# Reshaping a nanobody against an archaeal winged helix-turn-helix

Our target is a winged helix-turn-helix domain from Archaea: MKLTNEEILVIKGVGEEPGWIIGISSHINMNREEVERILQKFKELKLAQVDKDGIWTLTQKGEEIYTERF

Our starting binder is a nanobody: QVKLEESGGGLVQAGGSLRLSCAASERTFDIRNMAWFRQAPGAEREFVAVIYWKSGSTYYADSVKGRFTISRDNAKVTVYLQMNNLKREDTAVYFCAVIVRRSSGGYYYYETYWGQGTQVTVSS

In silico complex, binder last:
């Protein structure tokens, strides 16, 4: 799967600081709206998931990408 | 299992202050963050504040910015919530949460553990 540089950065952000978009976007210094758009794409691709409290975490597939790169 | 124990709740007058504590009862591997949530009667649980364990970065719900401060003691595996200028709207049960990364069979996964809650009541 080919990911953009921004998408790889979001993988890093969720892998390092899972949780809420406000924390993830600040951690990687990326626009909150752009991070949200990428996270929704990752949810559709089963790279990330969100629970009822708004907590974003990587799926197993997303963790594999994170672990390979970081 | 990670167990979380909240303390420091109570009754306080509007404008007053309280400090909540939440301690992990056992050694916890690979903490990602600890957070505070609150739930008023008849409402859904809502986010209050989070501290990210490695970076120390903190983030707050808009309704509490400037009044509440989250902090930590890494050695005690404890998170704190200093609540100043309390308002009636802050009345709720406050829950501590922790996100932990686990490893099993070469896979990483995340678990969230919740405390039992501590009551905060703000009187007019």
């Amino acid at each position: 799967m080919k990911l953009t540089n921004e998408e790889i950065l979001v993988i890093k952000g969720v892998g390092e600081e899972p949780g809420w978009i406000i924390g993830i976007s600040s951690h990687i210094n990326m626009n909150r709206e752009e991070v949200e758009r990428i996270l929704q794409k990752f949810k559709e691709l089963k790279l990330a998931q969100v629970d009822k409290d708004g907590i974003w975490t990587l799926t197993q597939k997303g963790e594999e990408i994170y672990t390979e790169r970081f | 299992q990670v167990k979380l124990e909240e303390s420091g709740g109570g009754l306080v007058q509007a404008g007053g202050s309280l400090r909540l504590s939440c301690a992990a009862s056992e050694r916890t591997f690979d903490i990602r963050n600890m957070a505070w949530f609150r739930q008023a009667p008849g409402a859904e649980r809502e986010f209050v504040a989070v501290i990210y364990w490695k970076s120390g970065s903190t983030y707050y719900a808009d309704s509490v910015k400037g009044r509440f401060t989250i902090s930590r003691d890494n050695a005690k595996v404890t998170v704190y919530l200093q609540m100043n200028n309390l308002k009636r709207e802050d009345t709720a049960v406050y829950f501590c949460a922790v996100i932990v990364r686990r490893s099993s069979g070469g896979y990483y996964y995340y678990e969230t553990y919740w405390g039992q809650g501590t009551q905060v009541t703000v009187s007019s």

We number each chain sequentially, without an antibody numbering scheme. The site on the target spans a loop from E17 to W20, a helical stretch from I22 to H27, and a strand-and-loop region carrying D51, D53, I55 and T57.

Every structure and effect we discuss is a model's prediction, plausible but untested by experiment. In each round, we make replacements in the binder and compare the result with the best so far, our working design.

## Round 1: N33Q and T112V

We begin with two replacements. In CDR1, N33 hydrogen-bonds to the backbone of target P18, while T112 in CDR3 has no lasting contact. The predicted interface is far better than the starting one, so this becomes our working design.

Q33 keeps the backbone bond, and V112 rests against target D53 and I55. The binder also shifts: its R32 forms a salt bridge with target E17, its Y59 bonds to target H27, and its R45 no longer sits near the like-charged target K52. The new seating may explain the gain, but this round cannot apportion the credit.

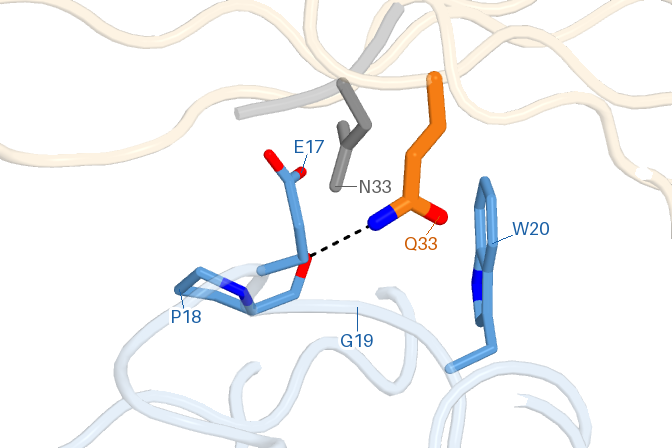
N33Q beside target E17, P18, G19 and W20, with the old side chain gray, the new one orange and the target blue. In every panel, a dashed line is a polar contact in that particular model; the discussion ignores those that don't recur across predictions.

## Round 2: Y107F and Y110K

Both tyrosines are in CDR3. Y107 grazes target Q60, and Y110 lies against target P18 and T57. With these replacements, much predicted affinity is lost, and we keep the working design.

F107 makes no stable contact, K110 reaches only P18, and binder Y59 loses its bond to target H27. A flexible, charged lysine probably covers this patch less well than a ring, though either replacement could contribute.

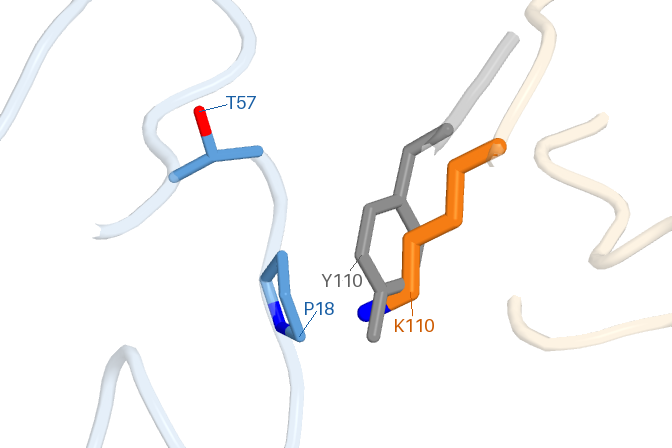
Y110K beside target P18 and T57.

## Round 3: S57P

In CDR2, S57 has no consistent contact with the target. With proline here, predicted binding is higher, and we carry the replacement forward.

P57 leans on target H27. Proline also restricts the backbone, so the benefit could come from the loop's shape or from removing a polar hydroxyl, rather than from that contact.

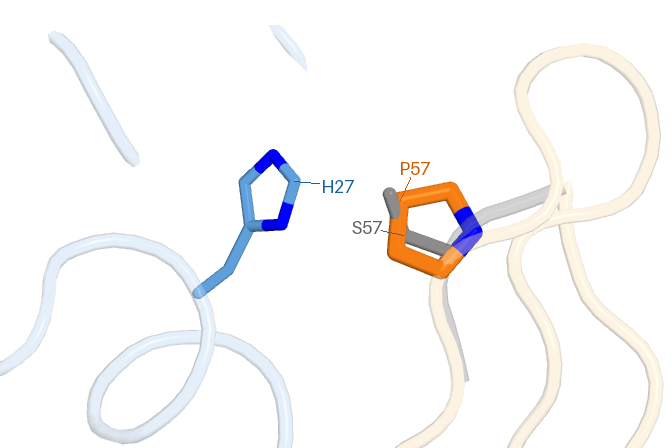
S57P beside target H27.

## Round 4: T58A

Next door, T58 also makes no regular contact. Modelled binding is essentially preserved under T58A, and we stay with threonine.

Alanine does not engage the target either. Notice that binder P57 loses touch with target H27 at no evident cost, which suggests that contact is minor.

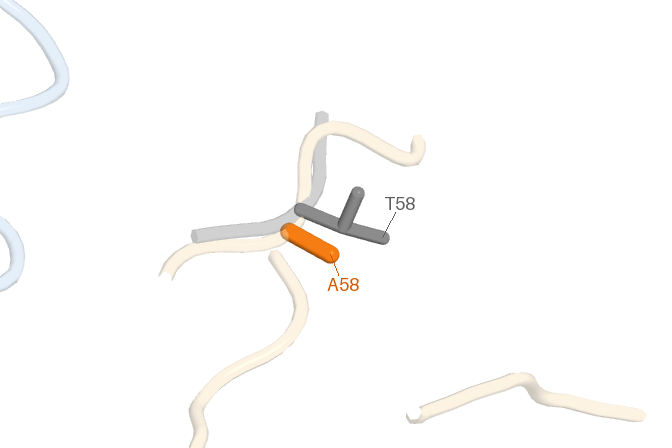
T58A, with no target residue close enough to be drawn.

## Round 5: I99L

I99, in CDR3, sits against target W20 and I55. With leucine in its place, the binder's hold is expected to tighten, and I99L joins the working design.

Leucine touches the same partners, while binder V50 and V112 now meet W20, and binder Y52 meets target G23. Leucine branches farther from the backbone than isoleucine, which may let its neighbours settle around the tryptophan.

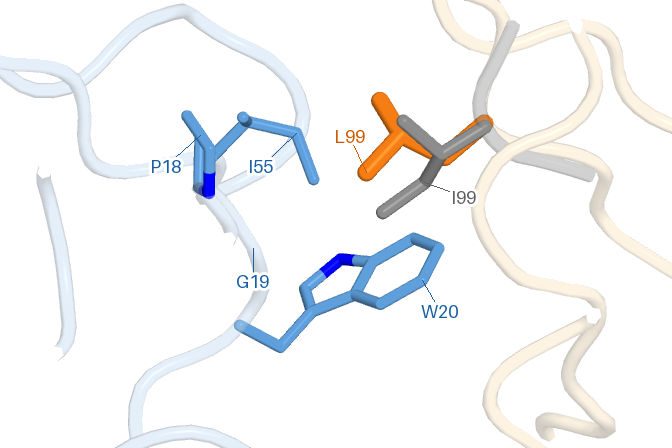
I99L beside target P18, G19, W20 and I55.

## Round 6: A35P and Y110F

A35, in CDR1, touches target W20, and Y110 covers target P18 and T57. The predicted interface is worse than that of the working design, so we take neither replacement.

Both new residues keep those partners, but binder V50 and A97 lose contact with W20. Proline may distort the surface that receives the tryptophan, or the tyrosine hydroxyl may matter. We cannot separate the two.

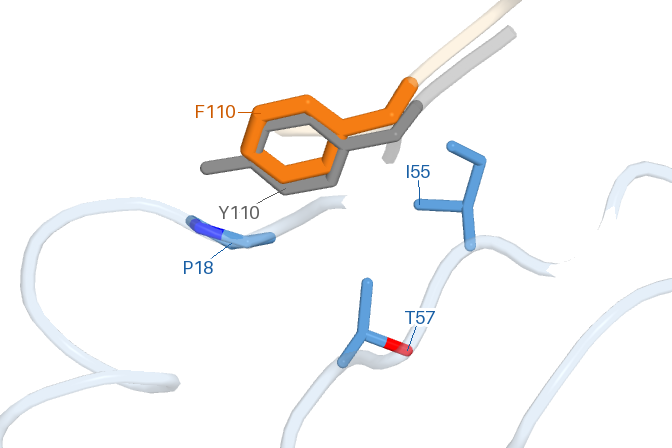
Y110F beside target P18, I55 and T57.

## Round 7: R32H

R32, in CDR1, makes the salt bridge with target E17. Changing it to histidine costs a great deal of predicted affinity, and arginine stays.

H32 only brushes target E17 and P18. Binder Y52 and Y59 also lose their hydrogen bonds to the target helix. Histidine is shorter and mostly neutral, so it probably cannot supply a charge pair that helps seat the whole binder.

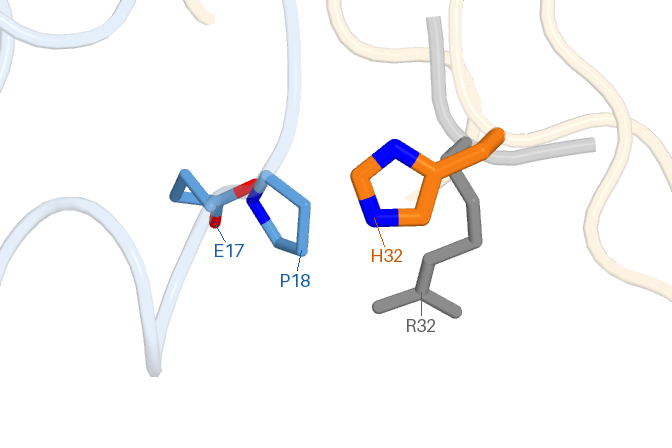
R32H beside target E17 and P18.

## Round 8: Y52W

In CDR2, Y52 lies against target E17 and G23 and hydrogen-bonds to the G23 backbone. For Y52W, computed binding is about steady, and the working design is unchanged.

Tryptophan keeps E17 and gives up G23, but reaches target H27. The broader ring seems to compensate for the missing bond.

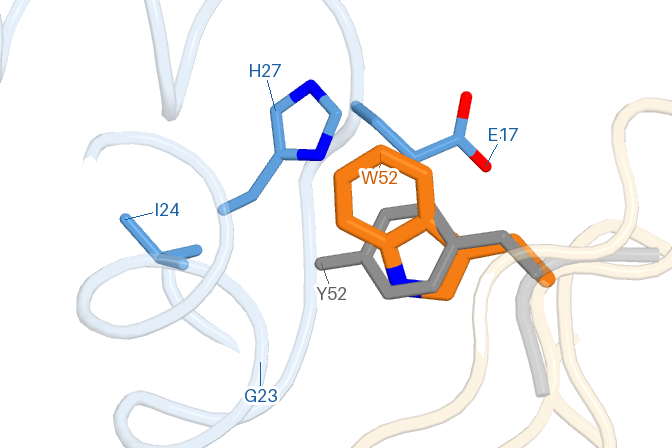
Y52W beside target E17, G23, I24 and H27.

## Round 9: Y52F and V112Y

Now we remove the hydroxyl from Y52, which bonds to target G23, and enlarge V112, which touches target W20, D53 and I55. Predicted binding is severely impaired, and we set the pair aside.

The model finds no reliable placement for this binder, so we have no contacts to interpret. Crowding at 112 is plausible, but we cannot blame either replacement alone.

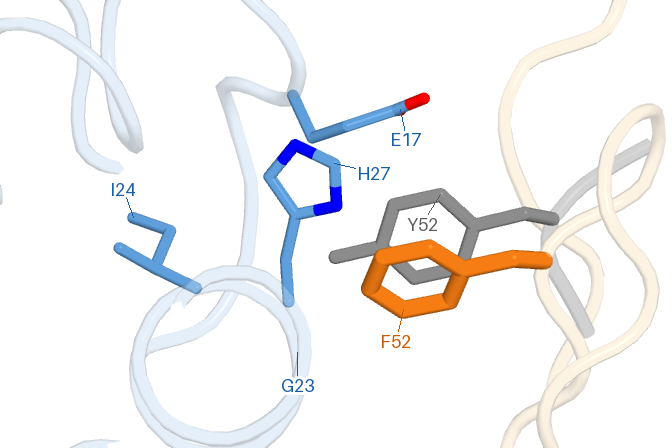
Y52F with target E17, G23, I24 and H27.

## Round 10: Y110S

Here we change Y110 by itself, the ring over target P18 and T57. With serine, the hold is expected to loosen, so we retain tyrosine.

S110 merely skims target P18, I55 and T57. It still has a hydroxyl, so the likely loss is the ring's reach and flat surface.

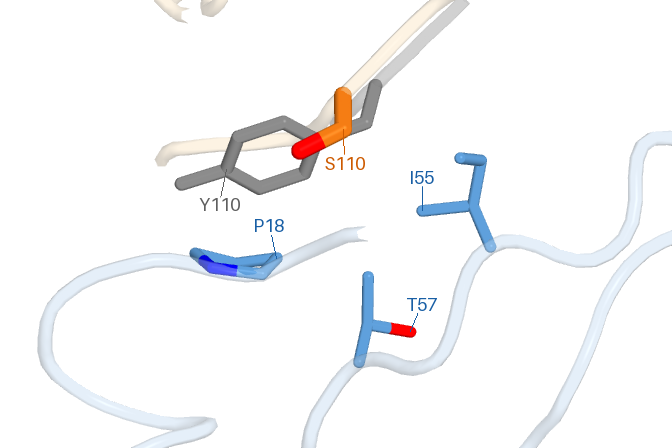
Y110S beside target P18, I55 and T57.

## Round 11: V112T

This replacement restores the original threonine where valine touches target W20, D53 and I55. The predicted interface is roughly equal to that of the working design, and valine remains.

T112 contacts only D53, so valine's extra contacts appear to add little. That hints that N33Q mattered more in round 1, although the surrounding design has since changed.

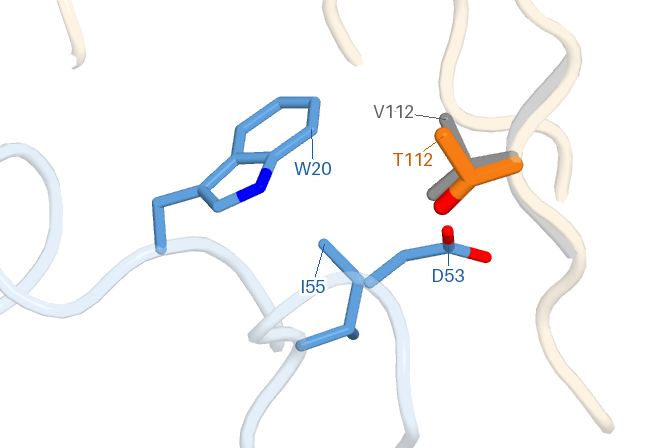
V112T beside target W20, D53 and I55.

## Round 12: V50I and L99Y

V50, in CDR2, and L99 both touch target W20, and L99 also meets target I55. When we enlarge both, predicted affinity falls sharply, and neither replacement is kept.

I50 still touches W20. Y99 keeps leucine's partners, adds target P18 and G19, and even bonds to the P18 backbone. More contacts need not mean a better fit: together, these side chains may overfill the space around W20.

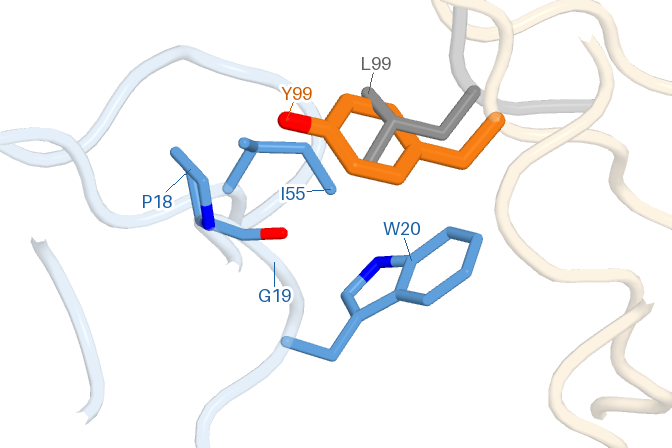
L99Y beside target P18, G19, W20 and I55.

## Round 13: A35E

We return to A35, whose methyl group touches target W20. For glutamate, predicted binding is far lower, and we keep alanine.

No dependable pose emerges. The likely trouble is a larger, charged side chain in a tight, nonpolar spot, where it would have to shed water without a compensating partner.

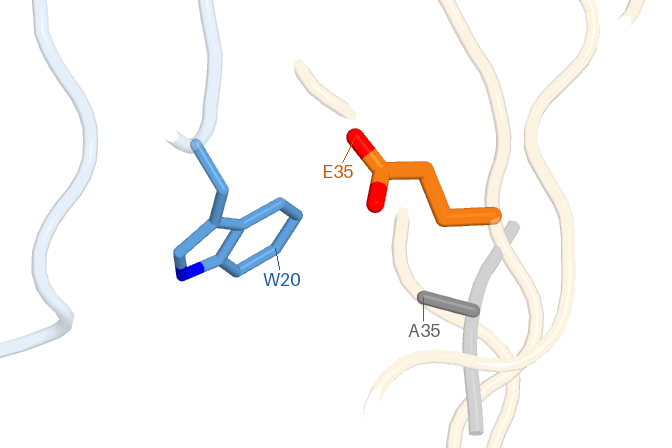
A35E with target W20.

## Round 14: Y59Q

Y59, in CDR2, lies along target S26 and H27 and hydrogen-bonds to H27. Under Y59Q, modelled binding is greatly weakened, so tyrosine stays.

Glutamine touches and bonds to S26 but loses H27. A substitute hydrogen bond apparently cannot replace a ring that spans both helix residues.

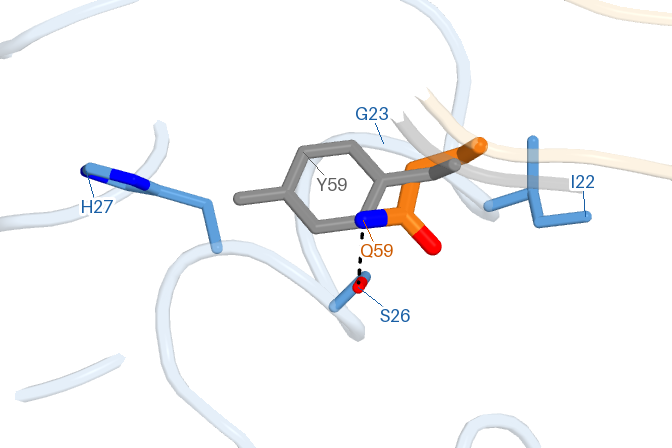
Y59Q beside target I22, G23, S26 and H27.

## Round 15: P57A

P57 rests on target H27. With alanine here, the predicted grip holds about level, and the working design keeps proline.

A57 makes no sustained contact, so neither proline's ring nor its touch on H27 seems necessary. Perhaps a small nonpolar residue simply suits this loop better than serine, but the contacts do not tell us why.

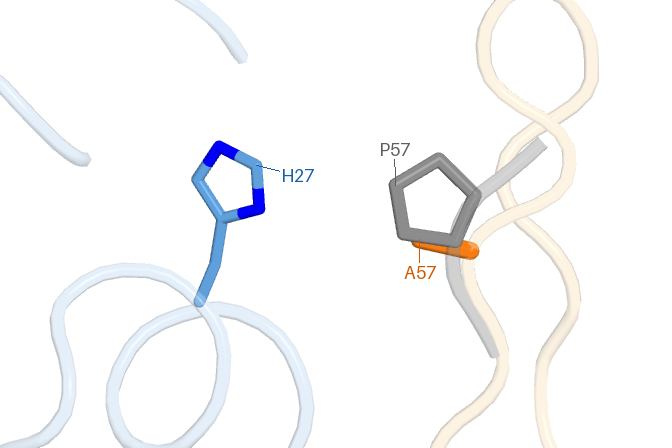
P57A beside target H27.

## Round 16: V112I

V112I adds one carbon to the valine touching target W20, D53 and I55. The predicted interface is worse than that of the working design, and we retain valine.

I112 keeps W20 and D53 but loses I55, and binder L99 loses W20. Since valine and threonine are similar in size and fare alike, extra bulk probably disturbs the neighbouring packing.

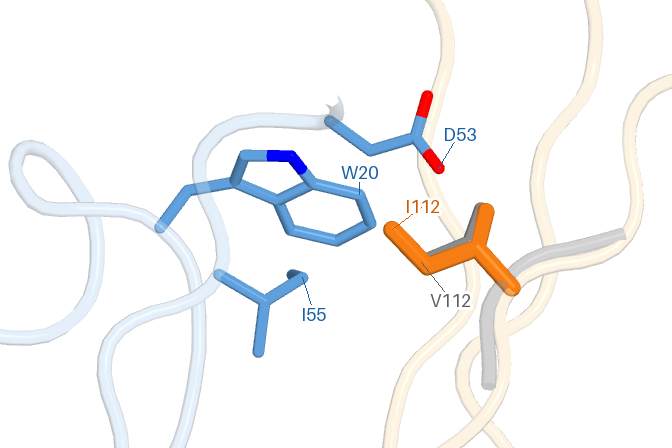
V112I beside target W20, D53 and I55.

## What this target wants

Our best design carries N33Q, S57P, I99L and T112V: QVKLEESGGGLVQAGGSLRLSCAASERTFDIRQMAWFRQAPGAEREFVAVIYWKSGPTYYADSVKGRFTISRDNAKVTVYLQMNNLKREDTAVYFCAVLVRRSSGGYYYYEVYWGQGTQVTVSS

Its modelled interface is confident, and its predicted binding is far better than at the start.

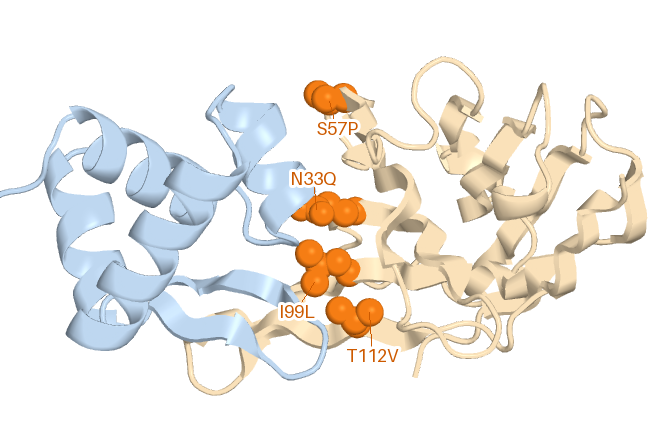
The final complex, with the target pale blue, the binder pale orange and side chains that differ from the start as orange spheres.

The predictions favor a snug, nonpolar cradle for target W20, built from binder A35, F37, V50, A97, L99 and V112. They prefer alanine at 35, leucine at 99, and something as compact as valine or threonine at 112.

Around that cradle, they favor binder R32 paired with target E17, and Q33 bonded to the target P18 backbone. They also favor binder aromatics: tyrosine at 59 against target S26 and H27, tyrosine at 110 over target P18 and T57, and tyrosine or tryptophan at 52 beside target E17. At binder position 57, proline or alanine serves.

What they discourage is charge or extra bulk around the target's tryptophan, losing the salt bridge, and trading the binder's rings at 59 and 110 for polar side chains that cover less of the target.